The target was a bacterial flagellar protein, or possibly one domain of it. Its binding site lay mostly on β-strands, with adjoining loops and a little helix.

Target sequence: MLIELTRVDKSKIYINFYQIEMVEQKVNTVIRMMNEVMYIVLETPEEINQKIKEKMKEFVDFLLEEKDGREKV

The starting binder was an antibody Fv: VH: QVQLVQSGAEVKKPGSSVKVSCKSSGGTFSNLVISWVRQAPGQGLDWMGGIDVKQEVLAYAQKFQGRVTISADIFSNTAYMELNSLTSEDTAVYFCARVSYRGGSSFMDVWGQGTTVTVSS VL: QSALTQPPAVSGTPGQRVTISCSGSDSFIEYLSINWYQQFPGTAPKLLIYSNNKRPSVVPDRFSGSKSGTSASLAISGLQSEDEAEYYCAASGHDPFLVVFGGGTQLTVL

Predicted complex (target, then binder):
């Protein structure tokens, strides 16, 4: 379950949000992973949370479509 | 100790793609952090992207965003870098390297031998 | 164009001490560590110095590094003909993928 975030140099990073240990807003947002690695991103904690919610909604919608067994055209 | 062995040299036509492999031996592949760095003839080192296998993190340099795909296969202990839409400016030696941590700082301490990719028009 | 500037070339004679400078143009370099890589023609880079001044056990102690603020230096004492190579400084920190390479310095042993 990856979310796309933007690092301070404008490059893109894809993070498995299940592996995030902590998110802290300072000047920019600091993400600490379980292995001590820290990423500094431009998105706010609120924006990160919104991206997580959107990704989880996509997964739930996928499961509900598969449960119904309906094919999309 | 950890060793990285890359796939062999490739000659490609413009517009095609290349996929370079980086097979690790020694150590535990699922704990590796792998960066990809290229070097055009007579030029310096150019970071392309990387993967943290354990934490499932992928990062790409802005210059290569949209053209590069980095992946790992834990069953074969192999990392991959695929570069699409090749031009002659992609002619370079491509390296994989293990990133290690100490004291809150990172460095590339094990390097693959390099893979020469030549894009001829 | 790099945030780390190295002289393009440095030369010395066997037995001398030479230094290679690495100057950061951005203040954030102050908060990063400097690594040094040695590269012989046709080969992969090799880690020479990490975390400003630390050496891997396989690297001779005649190689040393230092950093002050945004400036760093690699020193090679007892220069040998085998030291003729390209040398790169790089800045990095907690983010393993935020790596800034210097442009490289060709060391010639006369």
């Amino acid at each position: 379950m990856l979310i796309e975030l933007t690092r301070v140099d404008k490059s893109k990073i894809y993070i498995n949000f299940y592996q995030i240990e902590m998110v802290e807003q300072k000047v920019n947002t600091v993400i600490r992973m379980m292995n001590e690695v820290m990423y500094i991103v431009l998105e706010t904690p609120e924006e990160i949370n919104q991206k997580i919610k959107e990704k989880m909604k996509e997964f739930v919608d996928f499961l509900l479509e598969e449960k119904d067994g309906r094919e999309k055209v | 100790q950890v060793q990285l062995v890359q796939s062999g040299a490739e000659v490609k036509k413009p517009g095609s793609s290349v996929k370079v492999s980086c097979k690790s031996s020694g150590g535990t592949f699922s704990n590796l952090v792998i960066s990809w760095v290229r070097q055009a003839p007579g030029q310096g080192l150019d970071w392309m992207g990387g993967i943290d296998v354990k934490q499932e993190v992928l990062a790409y340099a802005q210059k290569f965003q949209g053209r590069v795909t980095i992946s790992a296969d834990i069953f074969s202990n192999t990392a991959y870098m695929e570069l699409n839409s090749l031009t002659s400016e992609d002619t370079a030696v491509y390296f994989c390297a293990r990133v290690s941590y100490r004291g809150g700082s990172s460095f590339m301490d094990v390097w693959g031998q390099g893979t020469t990719v030549t894009v001829s028009s | 164009q790099s945030a780390l500037t190295q002289p393009p070339a440095v030369s010395g004679t066997p037995g001398q001490r030479v230094t290679i400078s690495c100057s950061g143009s951005d203040s954030f370099i102050e908060y990063l560590s400097i690594n040094w890589y040695q590269q012989f023609p046709g080969t992969a880079p090799k880690l020479l110095i990490y975390s400003n001044n630390k050496r891997p056990s396989v690297v001779p102690d005649r190689f040393s590094g230092s950093k002050s603020g945004t400036s760093a230096s690699l020193a090679i004492s007892g220069l040998q003909s085998e030291d003729e190579a390209e040398y790169y400084c790089a800045a990095s920190g907690h983010d393993p993928f935020l790596v800034v390479f210097g442009g490289g310095t060709q060391l010639t042993v006369l």

Residues are numbered sequentially along each chain, without an antibody numbering scheme, and binder residues are marked heavy or light. All structures and outcomes here were predicted, with no measured affinities behind them.

At the start, CDR-H2 and the following framework ran alongside the target strand from K12 to N16, joined to it by backbone hydrogen bonds. CDR-L3 met target R7 and the stretch from V37 to Y39. Each mutant was made from, and compared with, the best design so far, called the parent.

The first mutant combined heavy Q to H at position 55 with heavy L to Y at position 58, and its predicted affinity was lower. Heavy Q55 had hydrogen-bonded to the target M34 backbone and touched target N35, while heavy L58 lay against target Y14. The mutant could not be placed reliably, so neither new ring could be singled out as the cause.

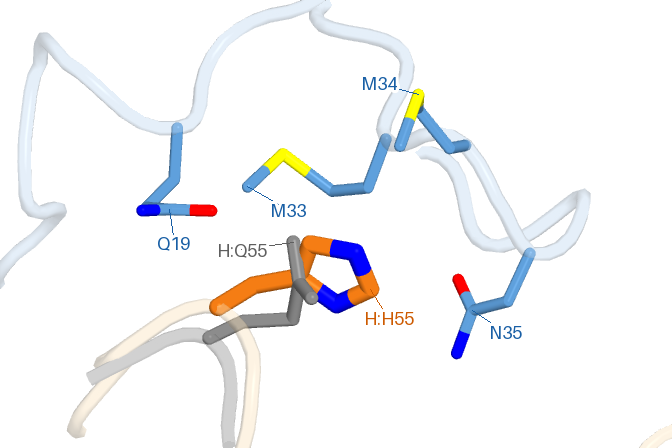
Heavy Q to H at position 55 near target Q19, M33, M34 and N35, with the old side chain gray, the new one orange and target residues blue. These views use one predicted model apiece and draw its polar contacts as dashes; the text follows the consensus of the predictions, so the two can differ.

Light P to L at position 96 was predicted to be damaging. This CDR-L3 proline had rested against target V37 and Y39, and leucine gave no dependable model of the complex. Since leucine is also nonpolar, proline's compact shape or its restraint of the loop may have mattered.

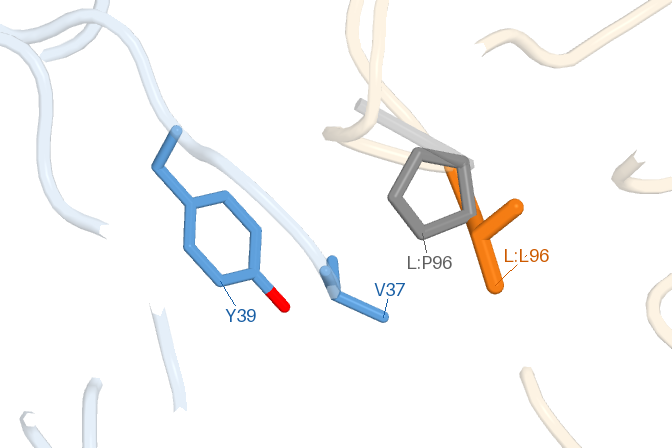
Light P to L at position 96, beside target V37 and Y39.

Heavy E to G at position 56 was predicted to be tolerated, with about the same affinity, and the parent was retained. Glycine lost glutamate's side-chain contacts with target N16 but kept the backbone hydrogen bond to it, suggesting that the side chain contributed little.

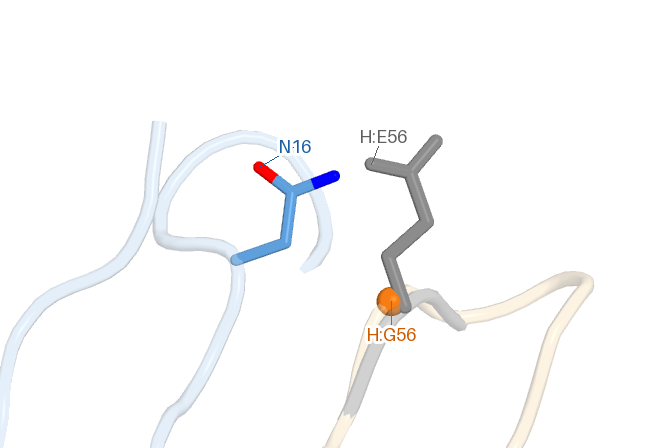
Heavy E to G at position 56, beside target N16.

With heavy V to A at position 33, predicted affinity was higher, and this mutant became the parent. Neither residue at this CDR-H1 position made steady contact with the target. Elsewhere, heavy Y101 came against target E36 and hydrogen-bonded to its backbone, while heavy Q65 traded a hydrogen bond with target Y14 for one with the target K12 backbone. The smaller side chain may have let neighbouring loops settle differently.

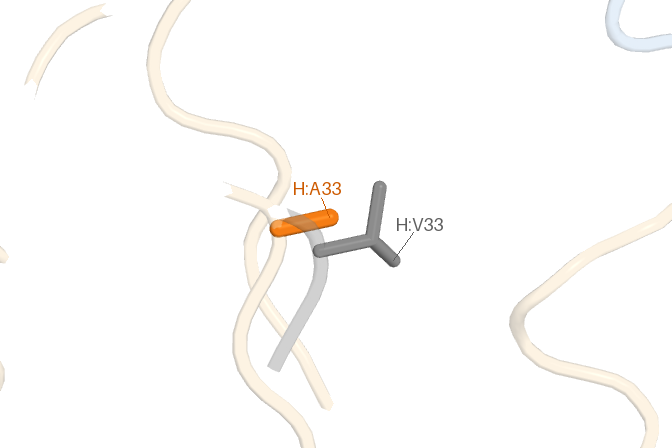
Heavy V to A at position 33, with no target residue close enough to draw.

Light F to H at position 97 was predicted to be severely damaging. Light F97 had hydrogen-bonded to target R7 through its backbone, and the mutant had no convincing placement. Histidine offers the same backbone, so that contact alone did not explain the loss.

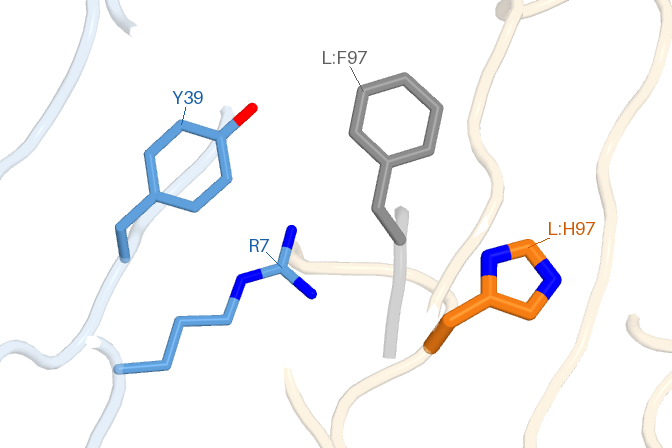
Light F to H at position 97, near target R7 and Y39.

Pairing heavy L to S at position 58 with light P to Q at position 96 gave far lower predicted affinity. Polar side chains replaced nonpolar ones that had met target Y14 on the heavy side and target V37 and Y39 on the light side. The resulting complex was uncertain, and either mutation could have been responsible.

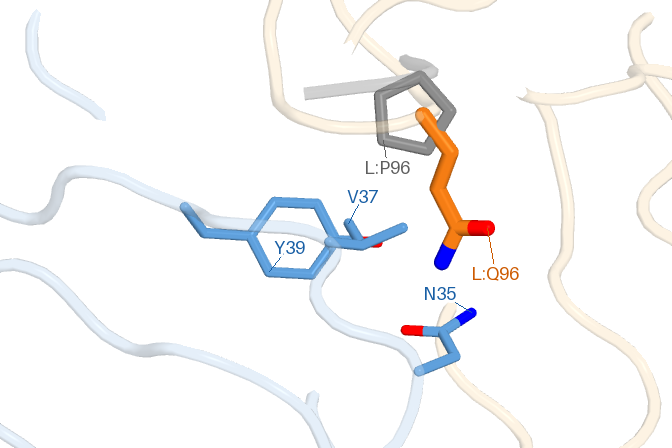
Light P to Q at position 96, overlaid on the parent's pose near target N35, V37 and Y39.

For light D to E at position 95, predicted affinity was much lower. Aspartate had formed a salt bridge with target R7 and leaned on target Y39, whereas glutamate's contacts could not be assigned with confidence. The charge was unchanged, so the extra methylene probably upset a close geometric fit.

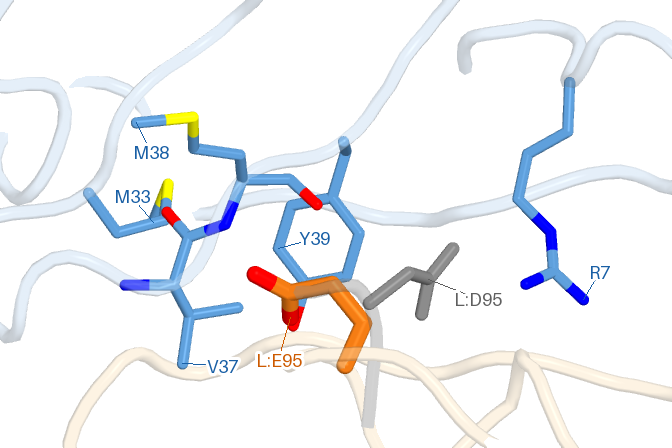
Light D to E at position 95, overlaid on the parent's pose near target R7, M38 and Y39.

Light P to E at position 96 was predicted to be highly damaging. No reliable arrangement replaced the proline's contact with target V37 and Y39. A charge would be costly on this nonpolar patch, but the earlier leucine result suggested that losing the ring was itself a problem.

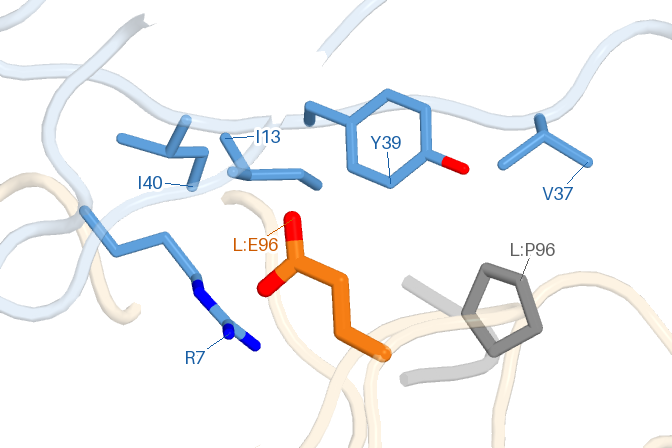
Light P to E at position 96, near target R7, I13, V37 and Y39.

Heavy Q to M at position 55 was predicted to be advantageous and was carried forward. In the parent, this CDR-H2 glutamine had touched target Q19 and N35. Methionine kept those neighbours and also reached target M33. Its flexible, nonpolar side chain plausibly suited another methionine better than an amide did.

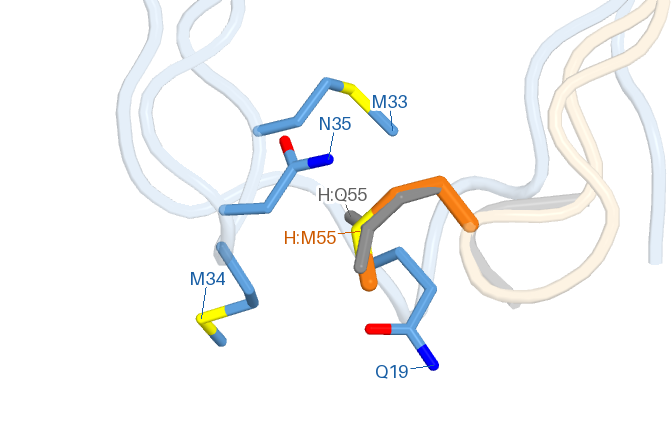
Heavy Q to M at position 55, among target Q19, M33, M34 and N35.

A mutant carrying heavy L to G at position 58 and light F to G at position 97 had far lower predicted affinity. The leucine had lain against target Y14, and in this parent the phenylalanine met target Y39. The glycines removed those side chains and may have loosened both loops. No trustworthy complex emerged, and the two effects could not be separated.

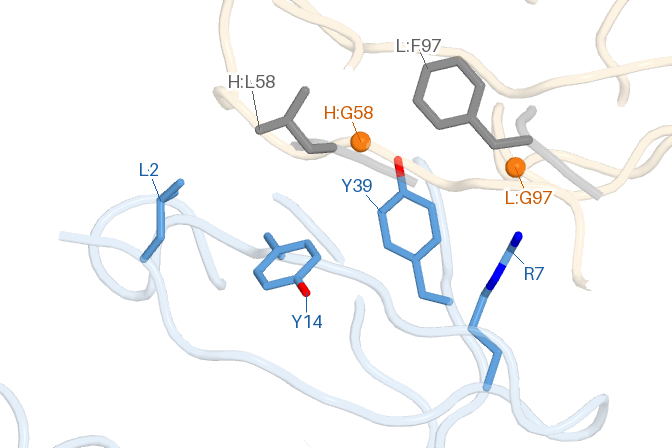
Heavy L to G at position 58 and light F to G at position 97, overlaid on the parent's pose near target L2, R7, Y14 and Y39.

Light F to L at position 97 was predicted to be strongly damaging. Leucine kept the backbone hydrogen bond to target R7 but lost contact with target Y39, as did light P96, and heavy Y101 no longer rested on target E36. New contacts, including light L98 with target R7 and a backbone hydrogen bond between heavy Y60 and target K12, did not compensate. The phenyl ring may have helped seat CDR-L3 in a way that neither leucine nor the smaller, polar histidine could.

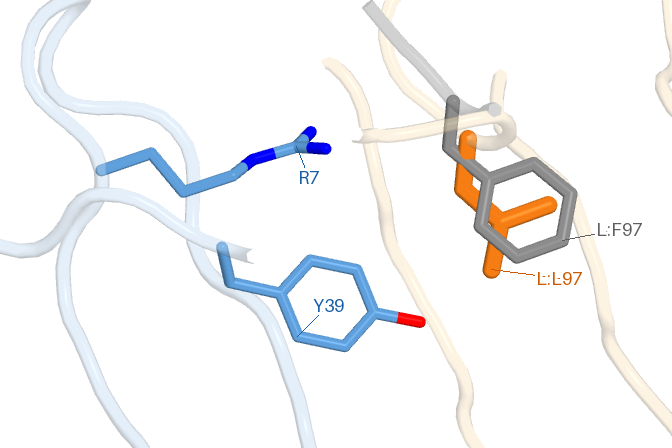
Light F to L at position 97, near target R7 and Y39.

Heavy E to G at position 56 together with heavy F to W at position 107 gave higher predicted affinity, and both mutations passed into the parent. Glycine again kept only the backbone hydrogen bond with target N16, and heavy D52 lost its hydrogen bond to target N35. Heavy position 107, in CDR-H3, had no steady target contact before or after, so the contacts did not explain the gain. Glycine's earlier neutrality hinted at an indirect role for tryptophan, but that mutation was never tested alone.

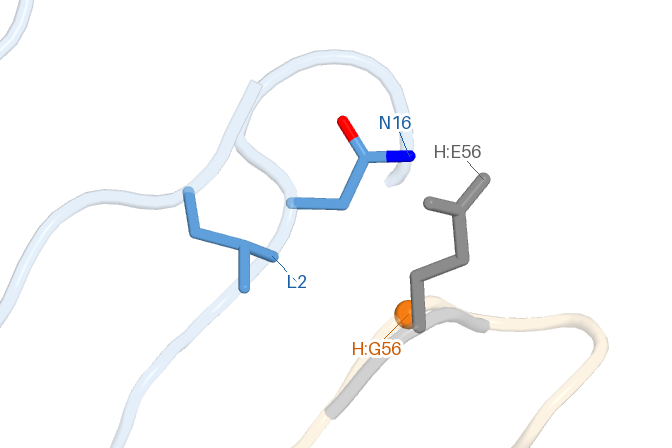
Heavy E to G at position 56, near target L2 and N16.

After heavy G to N at position 56, predicted affinity was lower. Asparagine preserved the backbone hydrogen bond with target N16 and added contact with target L2 and N16. The contacts gave no clear reason for the decline, although confining a polar side chain may have cost more than it returned.

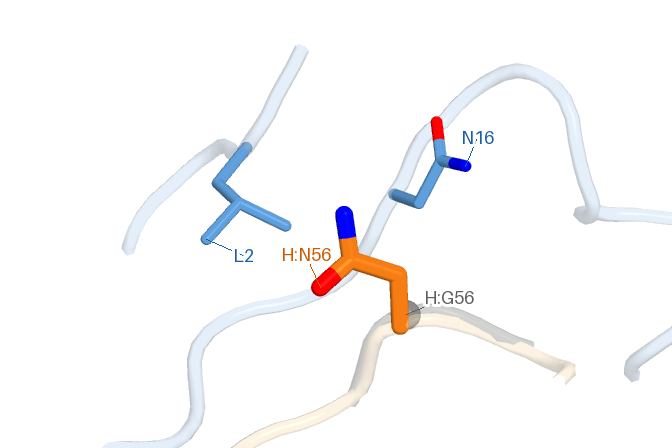
Heavy G to N at position 56, near target L2 and N16.

Heavy V to I at position 57 was predicted to be very damaging. Valine had nestled against target I13 and Y39. Isoleucine reached target I15 as well, but light F97 lost its contact with target Y39. The extra carbon may have crowded the spot where the heavy and light loops converged on that tyrosine.

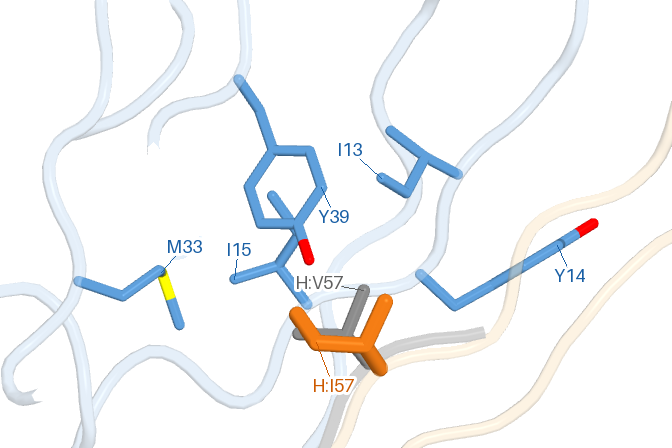
Heavy V to I at position 57, among target I13, I15, M33 and Y39.

Light F to E at position 97 left predicted affinity far lower. Phenylalanine had rested on target Y39 while its backbone hydrogen-bonded to target R7, and the glutamate mutant could not be modelled with confidence. Any attraction to the nearby arginine apparently failed to make up for the missing phenyl ring.

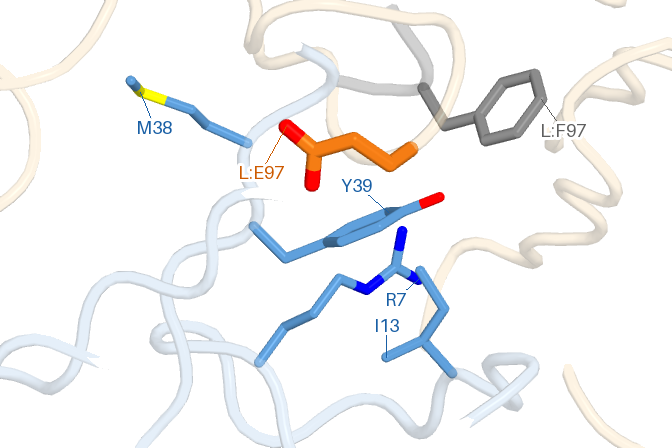
Light F to E at position 97, near target R7, I13, M38 and Y39.

Heavy L to V at position 58 lowered predicted affinity. Valine maintained the backbone hydrogen bond with target Y14 but lost leucine's close contact with that residue, probably because it was too short to reach.

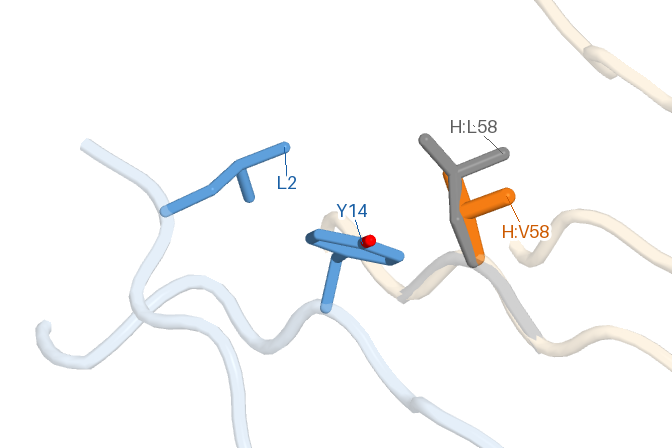
Heavy L to V at position 58, near target L2 and Y14.

The best design overall carried four mutations, all in the heavy chain: V to A at position 33, Q to M at position 55, E to G at position 56 and F to W at position 107. Its predicted affinity was far higher than that of the starting binder, and its interface was modelled with moderate confidence.

Final sequence: VH: QVQLVQSGAEVKKPGSSVKVSCKSSGGTFSNLAISWVRQAPGQGLDWMGGIDVKMGVLAYAQKFQGRVTISADIFSNTAYMELNSLTSEDTAVYFCARVSYRGGSSWMDVWGQGTTVTVSS VL: QSALTQPPAVSGTPGQRVTISCSGSDSFIEYLSINWYQQFPGTAPKLLIYSNNKRPSVVPDRFSGSKSGTSASLAISGLQSEDEAEYYCAASGHDPFLVVFGGGTQLTVL

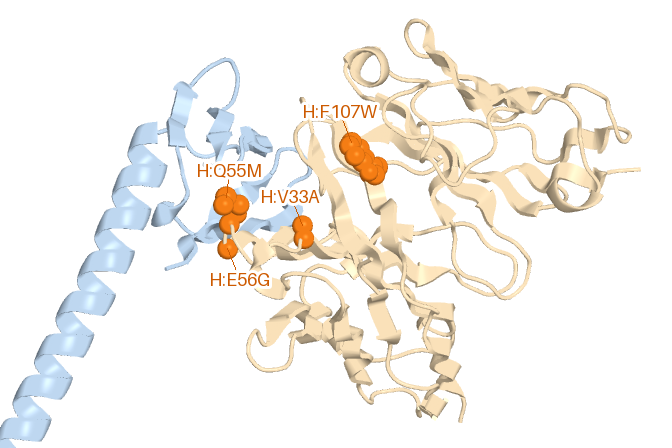
The whole final complex, with the target pale blue, the binder pale orange and the side chains that differ from the start shown as orange spheres.

For this target, the predictions favoured a CDR-H2 that paired its backbone with target Y14 and N16 and presented nonpolar side chains of closely matched size. That meant a flexible methionine at heavy 55 reaching target M33, a compact valine at heavy 57 against target I13 and Y39, and a leucine at heavy 58 against target Y14. Heavy 56 needed no side chain. Away from direct contact, a small alanine was favoured at heavy 33, and tryptophan at heavy 107 was favoured in combination with glycine at heavy 56.

In CDR-L3, the predictions favoured keeping the short acidic light D95 for its salt bridge with target R7, the rigid light P96 on target V37 and Y39, and the aromatic light F97 beside target Y39. The changes to avoid were replacing any of these three, enlarging heavy 57, shortening heavy 58 and placing asparagine at heavy 56. Around target Y39, even conservative mutations were predicted to be highly damaging.